Target, the Immunity protein 40 domain-containing protein of Rhizobium smilacinae: MMRQRLLRDSKMIIAWSAEIDAILSIGRPLFPEHRNWALSRPEALSALAELRKRGIGVLGGDLLVFQSGRFEHTYDNWHCDPVEHERNDVFVNRSINAAIGYVEAYPEGESPPFFVIVPLRTPCA

Starting minibinder: HSKLPTITLKVNGENIITYPIFFPSEFYASLGEIKENALELIKKYGLPVEIEFKGLGEYRSKFVKNKEEIEKFLKELREVFTEKIKELKALVQ

The two are predicted to dock like this:
Amino acid sequence: MMRQRLLRDSKMIIAWSAEIDAILSIGRPLFPEHRNWALSRPEALSALAELRKRGIGVLGGDLLVFQSGRFEHTYDNWHCDPVEHERNDVFVNRSINAAIGYVEAYPEGESPPFFVIVPLRTPCA
Amino acid sequence: HSKLPTITLKVNGENIITYPIFFPSEFYASLGEIKENALELIKKYGLPVEIEFKGLGEYRSKFVKNKEEIEKFLKELREVFTEKIKELKALVQ
């Protein structure tokens, strides 16, 4: 796979792949400047299971709450970095497990938590 | 209109790659790619790369010429960013 992703500004502003979009779009879209979704706890767990099946790891995620008709940042977040020389299948399993653990453990508050998932980017194909 | 935090890779004063940060996790998720891209730009142009972080009331910039300098500056940015996120988290509680 060519490293064409390295030479353009627009590369870093983009939505995920069509495959990832199909998985994450079960959530509520976040508007208008960013192409990601707010996932309820069951939706996040479902998306993580599908990402695992597709061999797609997760670099981290963020917590939002829905208040007054909009999503608000809690600034709670997690991240899971690949380790040098780590095989992709090992990273997928480790990162999905970490994400599931975070999502399952996050407490119910007065407003329901919503999760934003940041998957490992797919090279242009 | 508040501006999103960004990290920009510049060569010879020109913006080459910009990483907008919509969510805190995206900052951490981008660091590996920023390192790889900065190294490739140094190789391609034969010039130092400027890594610029702008946002959350901060402006930090450094010219880097090798892997060690890239890693050192990204570690510094990580520390600054993490501290700013802690401040924002405290404000919304």

All structures and binding outcomes here are predicted by a model; none is measured.

## Round 1

What happens when the starting binder takes I16N in its second strand and E40M in its first helix?

Result: Predicted binding is about the same, so the starting design remains the template, the best design so far. Neither position touches the target steadily, before or after. The binder shifts, and its Phe22 and Glu26 lose contact with target His34 at no evident cost.

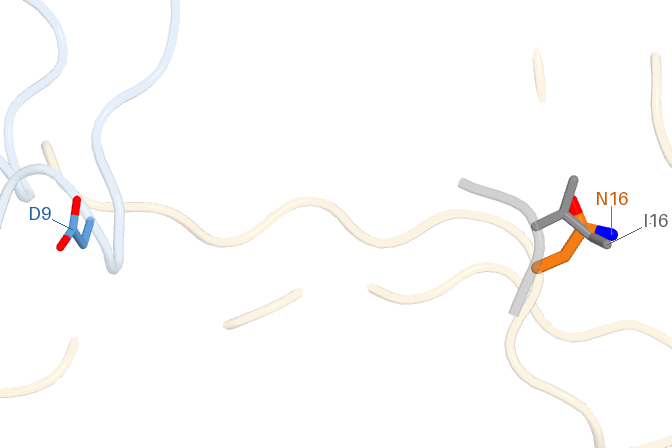
I16N near target Asp9, with the old side chain gray, the new one orange and target residues blue. Here and below, any dashes link polar atoms that lie close in one sampled model; the text counts only contacts that most of the models share.

## Round 2

How does the template respond to I16V with E36K, a charge reversal in the first helix?

Result: The model sees little difference, and neither mutation is kept. Old and new residues alike lack steady target contacts, which probably explains the tolerance.

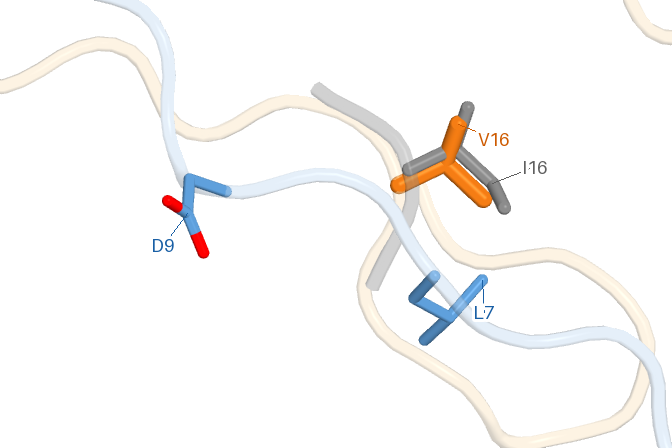
I16V with target Leu7 and Asp9.

## Round 3

What follows from H1N at the N-terminus and F23M in the loop before the first helix?

Result: The pair is predicted to improve binding and enters the template. Binder Met23 keeps the phenylalanine's contacts with target Asp62, His73 and Val116, while trading Leu30, His34 and Leu64 for Phe31 and Asn36. A flexible hydrophobic chain may fit this partly greasy pocket better than a rigid ring. Binder Thr18 also reaches target Met12, and binder Glu26 gains a hydrogen bond to target Asn36. Position 1 makes no steady contact, so F23M is the likelier cause, though it is not tested alone.

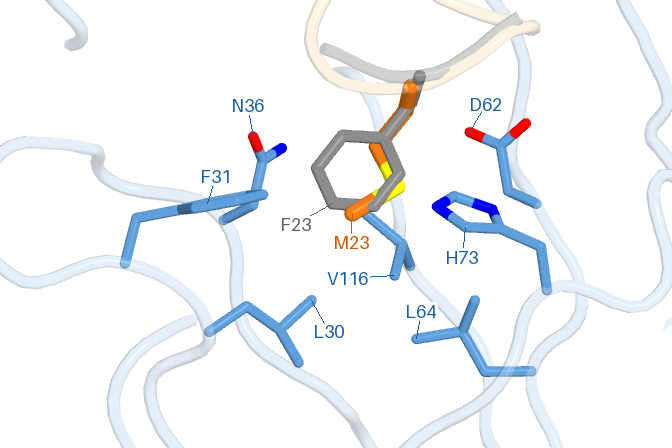
F23M among target Leu30, Phe31, Asn36, Asp62, Leu64, His73 and Val116.

## Round 4

How does the binder fare with Y19F in the second strand and K89A in the second helix?

Result: It is less likely to bind, by the model, and the template stands. Binder Ala89 still touches target Tyr75 but cannot make the lysine's salt bridge to target Asp76. Binder Phe19 loses the tyrosine's contact with target Ile13. As the pose shifts, binder Ile16 and Thr18 also lose their backbone hydrogen bonds to target Lys11. Either mutation could be responsible.

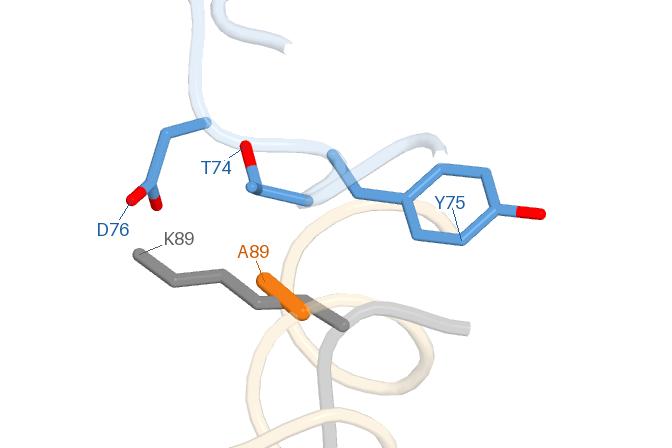
K89A beside target Thr74, Tyr75 and Asp76.

## Round 5

What do P5A in the first strand and L91E in the second helix do?

Result: Together they are predicted to improve binding, and both are carried forward. Neither site has a steady target contact in either form. Elsewhere, binder Met23, Pro24 and Ser25 gain contacts with target Leu64, Asn77 and Gly60, respectively, while binder Pro20 leaves target Ile13. The benefit may come indirectly, through the binder's fold.

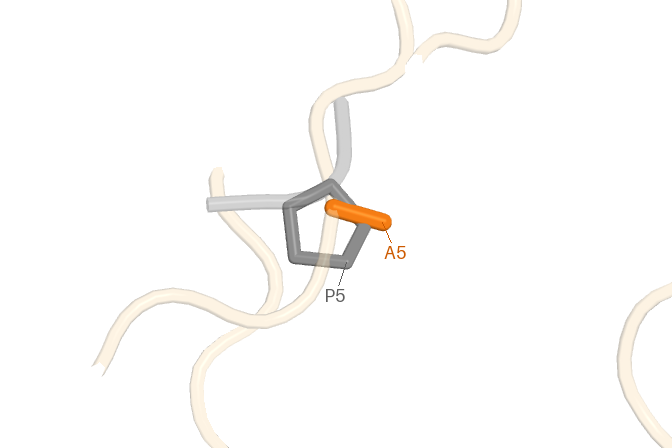
P5A, with no target residue close enough to draw.

## Round 6

What is the effect of S2L near the N-terminus, E26M in the first helix and L88V in the second?

Result: The model finds this variant far less likely to bind, and it is dropped. Binder Glu26 hydrogen-bonds to target His34 and Asn36, whereas methionine only grazes target Asn36 and Asp62. Binder Val88 keeps the contact with target Tyr75, and binder Leu2 settles against target Phe31 and His73 in a shifted pose. Losing the polar partner at position 26 plausibly outweighs these additions, although the mutations cannot be separated.

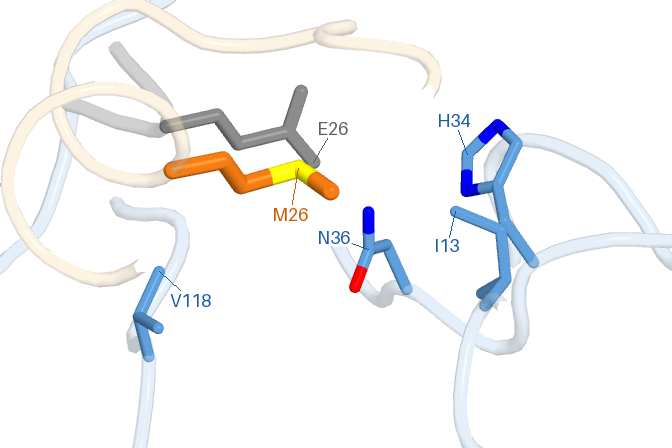
E26M with target Ile13, His34, Asn36 and Val118.

## Round 7

How do A29N in the first helix and K89R in the second affect the template?

Result: They are predicted to impair binding greatly, so neither stays. Binder Arg89 preserves the salt bridge to target Asp76 and the contact with Tyr75, though it lies less snugly against Asp76. Binder Asn29 touches target Leu59, as alanine does, and binder Ser25 loses target Gly60. These small changes hardly explain the drop, but a larger, polar side chain may sit poorly against the leucine.

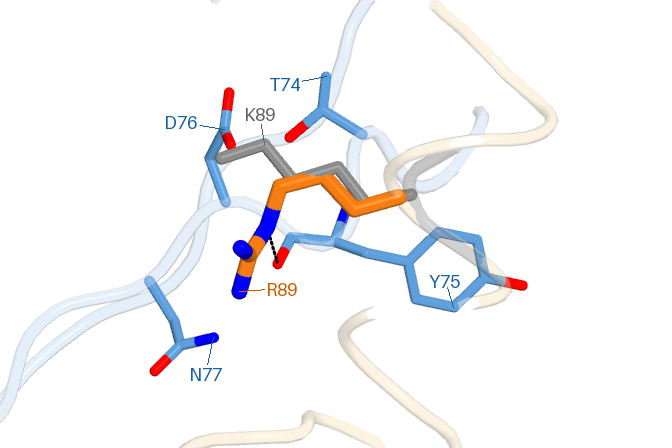
K89R near target Thr74, Tyr75, Asp76 and Asn77.

## Round 8

What comes of F27P and N37D in the first helix, together with E71D in the second?

Result: The binder is more likely to bind, by the model, and all three join the template. None of these sites contacts the target steadily, before or after. Nearby, binder Met23 exchanges target Leu64 for Leu30 and Asn36, binder Pro24 gains target Asp62, and binder Glu26 loses its hydrogen bond to target His34. Proline is often accommodated in a helix's first turn and might stiffen this region, but its share of the gain is unknown.

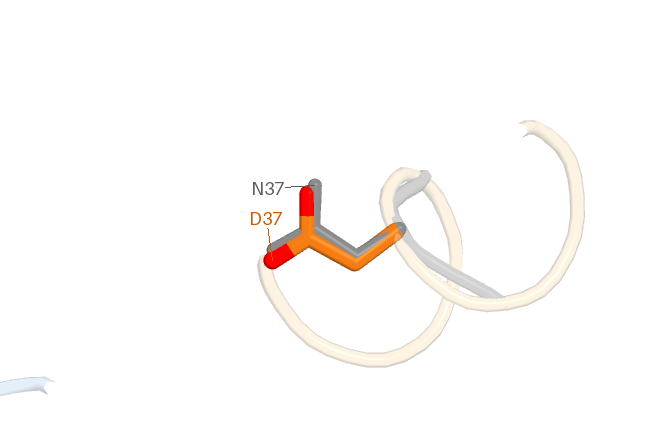
N37D, with the old binder laid onto the new pose and no target residue close enough to draw.

## Round 9

What happens with Y28W and E33M, both in the first helix?

Result: Predicted binding falls sharply, and the template is unchanged. Binder Glu33 forms salt bridges with target Arg35 and Arg121; uncharged methionine merely rests against Arg121. Binder Trp28 retains the contact with target His79, but hydrogen bonds from binder Arg78 to that histidine and from binder Ser30 to target Arg35 disappear. The missing negative charge is a likely cause, and the bulkier ring may contribute.

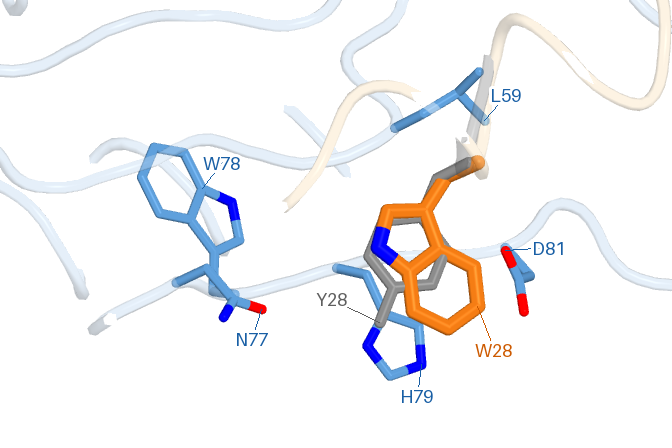
Y28W with target Leu59, Asn77, Trp78, His79 and Asp81.

## Round 10

How does the template take A29R in the first helix, L47E in a loop and L88M in the second helix?

Result: The combination is predicted to impair binding severely and is discarded. Binder Ala29 now sits against target Trp16, and arginine there touches both Trp16 and Leu59. Binder Met88 still meets target Tyr75, while position 47 has no steady contact. The pose shifts, and the binder's second strand loses contacts with target Lys11, Met12 and Ile13. Together with round 7, this suggests that the hydrophobic spot facing position 29 disfavors larger, polar residues.

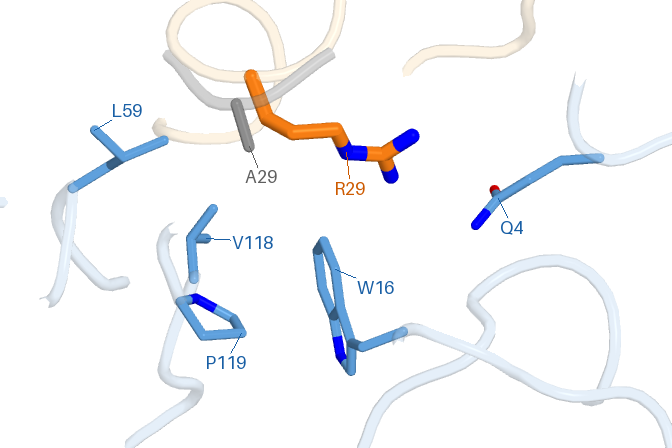
A29R among target Gln4, Trp16, Leu59, Val118 and Pro119.

## Round 11

What follows from E14L and P20K in the second strand, plus E26L in the first helix?

Result: This binder is far less likely to bind, by the model, and is set aside. It cannot be placed reliably on the target, so its contacts are unknown. In the template, binder Glu14 has no steady partner, binder Pro20 lies against target Met12, and binder Glu26 now forms a salt bridge with target Arg35. Leucine cannot supply that charge, and lysine may suit the methionine poorly.

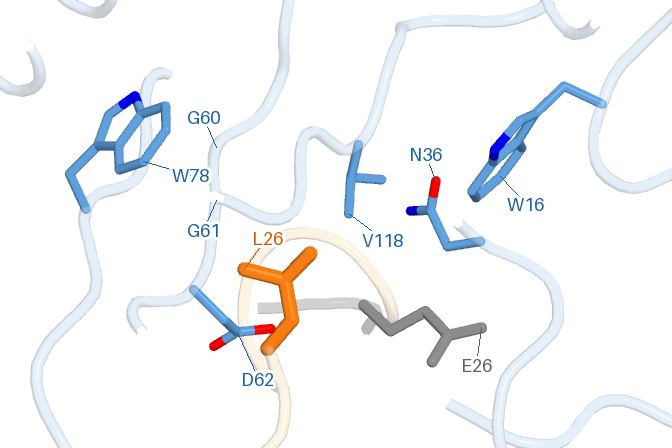
E26L with target Trp16, Asn36, Gly60, Gly61, Asp62, Trp78 and Val118.

## Round 12

How does the binder fare with a phenylalanine in each helix, through E33F and L88F?

Result: The model predicts a large loss of binding, and both are rejected. Binder Phe33 leans on target Ala15 and Arg121, but the salt bridges to Arg35 and Arg121 are gone. Binder Phe88 keeps the contact with target Tyr75, while the second strand loses backbone hydrogen bonds to target Lys11. As in round 9, nonpolar contact seems a poor substitute for charge at position 33.

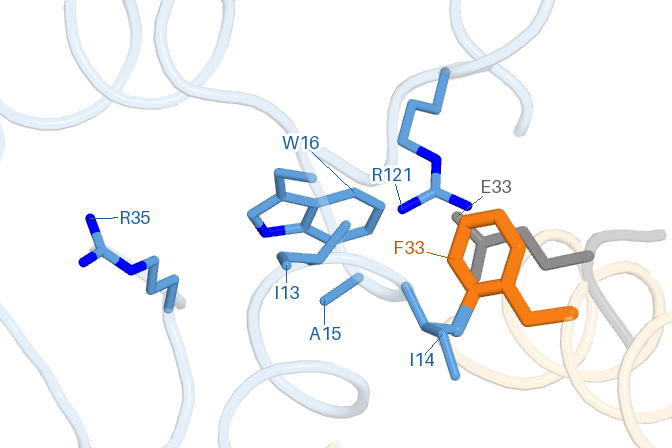
E33F near target Ile13, Ile14, Ala15, Trp16, Arg35 and Arg121.

## Round 13

What do E14Y and N15S in the second strand do alongside F22Y in the following loop?

Result: They are predicted to impair binding strongly and are not kept. Binder Tyr22 retains the ring's contacts with target Phe31 and His34, adding hydrogen bonds to target Glu33 and, through the backbone, His73. Position 14 stays without a steady contact, and position 15 loses a faint one with target Ser10. The pose shifts and backbone pairing with target Lys11 breaks, which may cost more than the new bonds return.

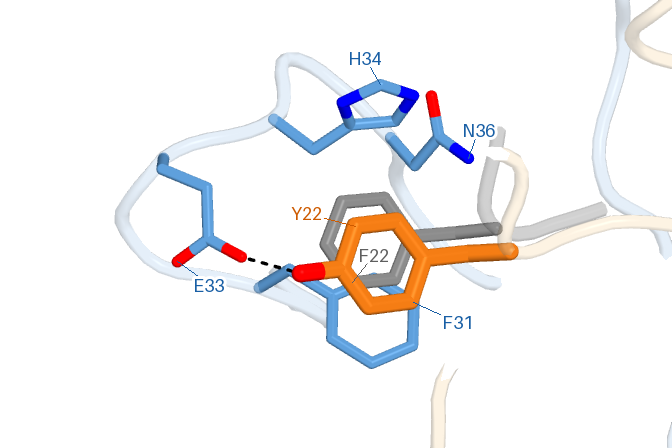
F22Y beside target Phe31, Glu33, His34 and Asn36.

## Round 14

What is the effect of E14F in the second strand and Y28E in the first helix?

Result: Binding becomes much less likely, by the model, so the template stands. Binder Glu28 still touches target His79, but replaces an aromatic ring with a negative charge near target Asp81, where repulsion is expected. Binder Phe14, like the glutamate, has no steady partner. The binder also shifts and loses backbone bonds to target Lys11.

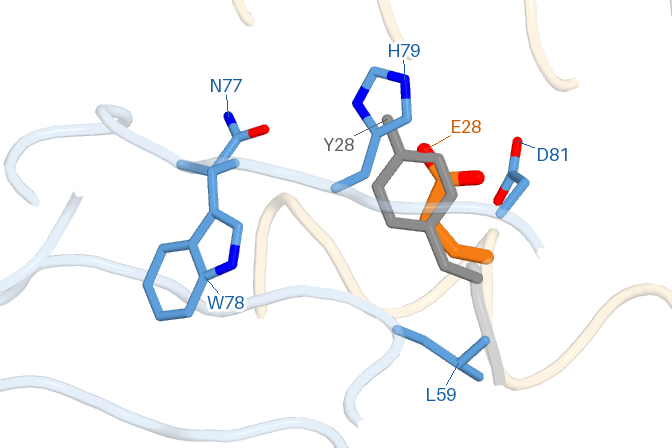
Y28E with target Leu59, Asn77, Trp78, His79 and Asp81.

## Round 15

How does the template respond to I16E in the second strand and E33I in the first helix?

Result: A steep decline in binding is predicted, and neither is carried forward. Binder Ile33 only brushes target Met2 and Arg121, forfeiting the glutamate's salt bridges. In the shifted pose, binder Glu16 and Thr18 lack the template's backbone bonds to target Lys11. Position 16 tolerates changes in the starting design, so the lost charge at 33 is the stronger suspect, although the strand may matter more now.

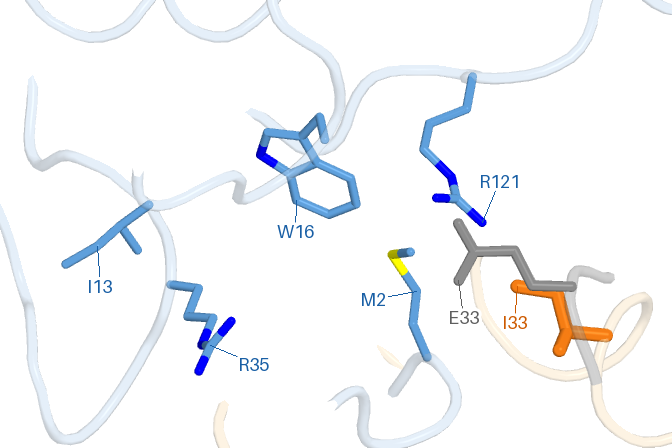
E33I among target Met2, Ile13, Trp16, Arg35 and Arg121.

## Round 16

What comes of E14L and Y19M, both in the second strand?

Result: Predicted binding hardly changes, and the template is retained. Binder Leu14 makes no steady contact, and binder Met19 gives up target Ile13 for a light touch on target Arg35. Binder Ile16 loses its backbone bond to target Lys11, while binder Lys89 draws closer to target Asp76. This tolerance points toward K89A as the liability in round 4, and toward P20K or E26L in round 11.

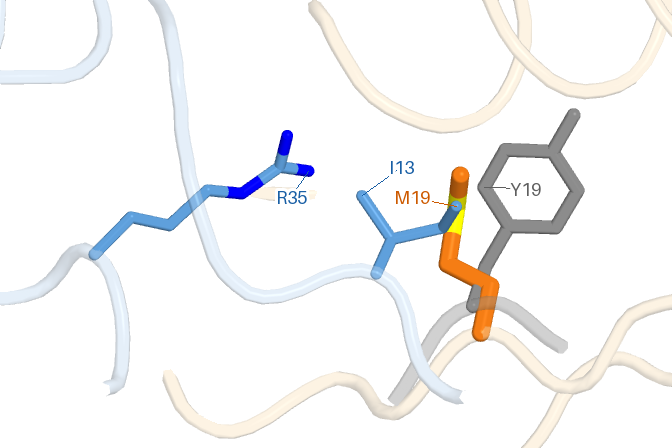
Y19M with target Ile13 and Arg35.

## What this target wants

The best design comes from round 8 and carries H1N, P5A, F23M, F27P, N37D, E71D and L91E. By the model, it is far more likely to bind than the starting design, and its interface is predicted with confidence.

Final sequence: NSKLATITLKVNGENIITYPIFMPSEPYASLGEIKEDALELIKKYGLPVEIEFKGLGEYRSKFVKNKEEIDKFLKELREVFTEKIKELKAEVQ

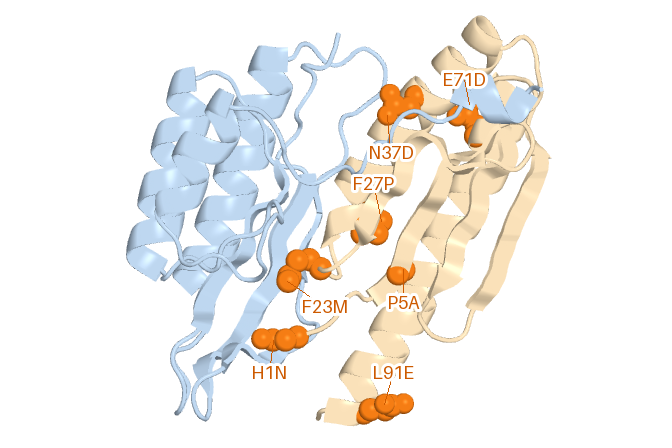
The final complex, with the target pale blue, the binder pale orange and side chains that differ from the start as orange spheres.

Since mutations always come in groups, individual preferences are inferences. The predictions favor a flexible hydrophobic residue, methionine, at binder position 23, against target Leu30, Phe31, His73 and Val116. Beside it, binder Phe22 meets target Phe31 and His34, and binder Ser25 hydrogen-bonds to target Gly61 and Asp62. Binder residues 16 to 20 run along target Lys11 to Ile13, and losing most of that backbone pairing repeatedly accompanies poorer predicted binding.

In the first helix, the predictions favor glutamates at 26 and 33 for target Arg35 and Arg121, tyrosine at 28 against target His79, and a small alanine at 29 against target Trp16. In the second, the best design pairs binder Arg78 with target Asp81 and binder Lys89 with target Asp76, while hydrophobic Ile85, Leu88 and Val92 cover target Tyr75.

The predictions disfavor hydrophobic replacements at binder positions 26 and 33, a negative charge or larger ring at 28, and larger polar residues at 29. Every variant that replaces binder Leu88 or Lys89 also fares worse, so the predictions favor keeping both.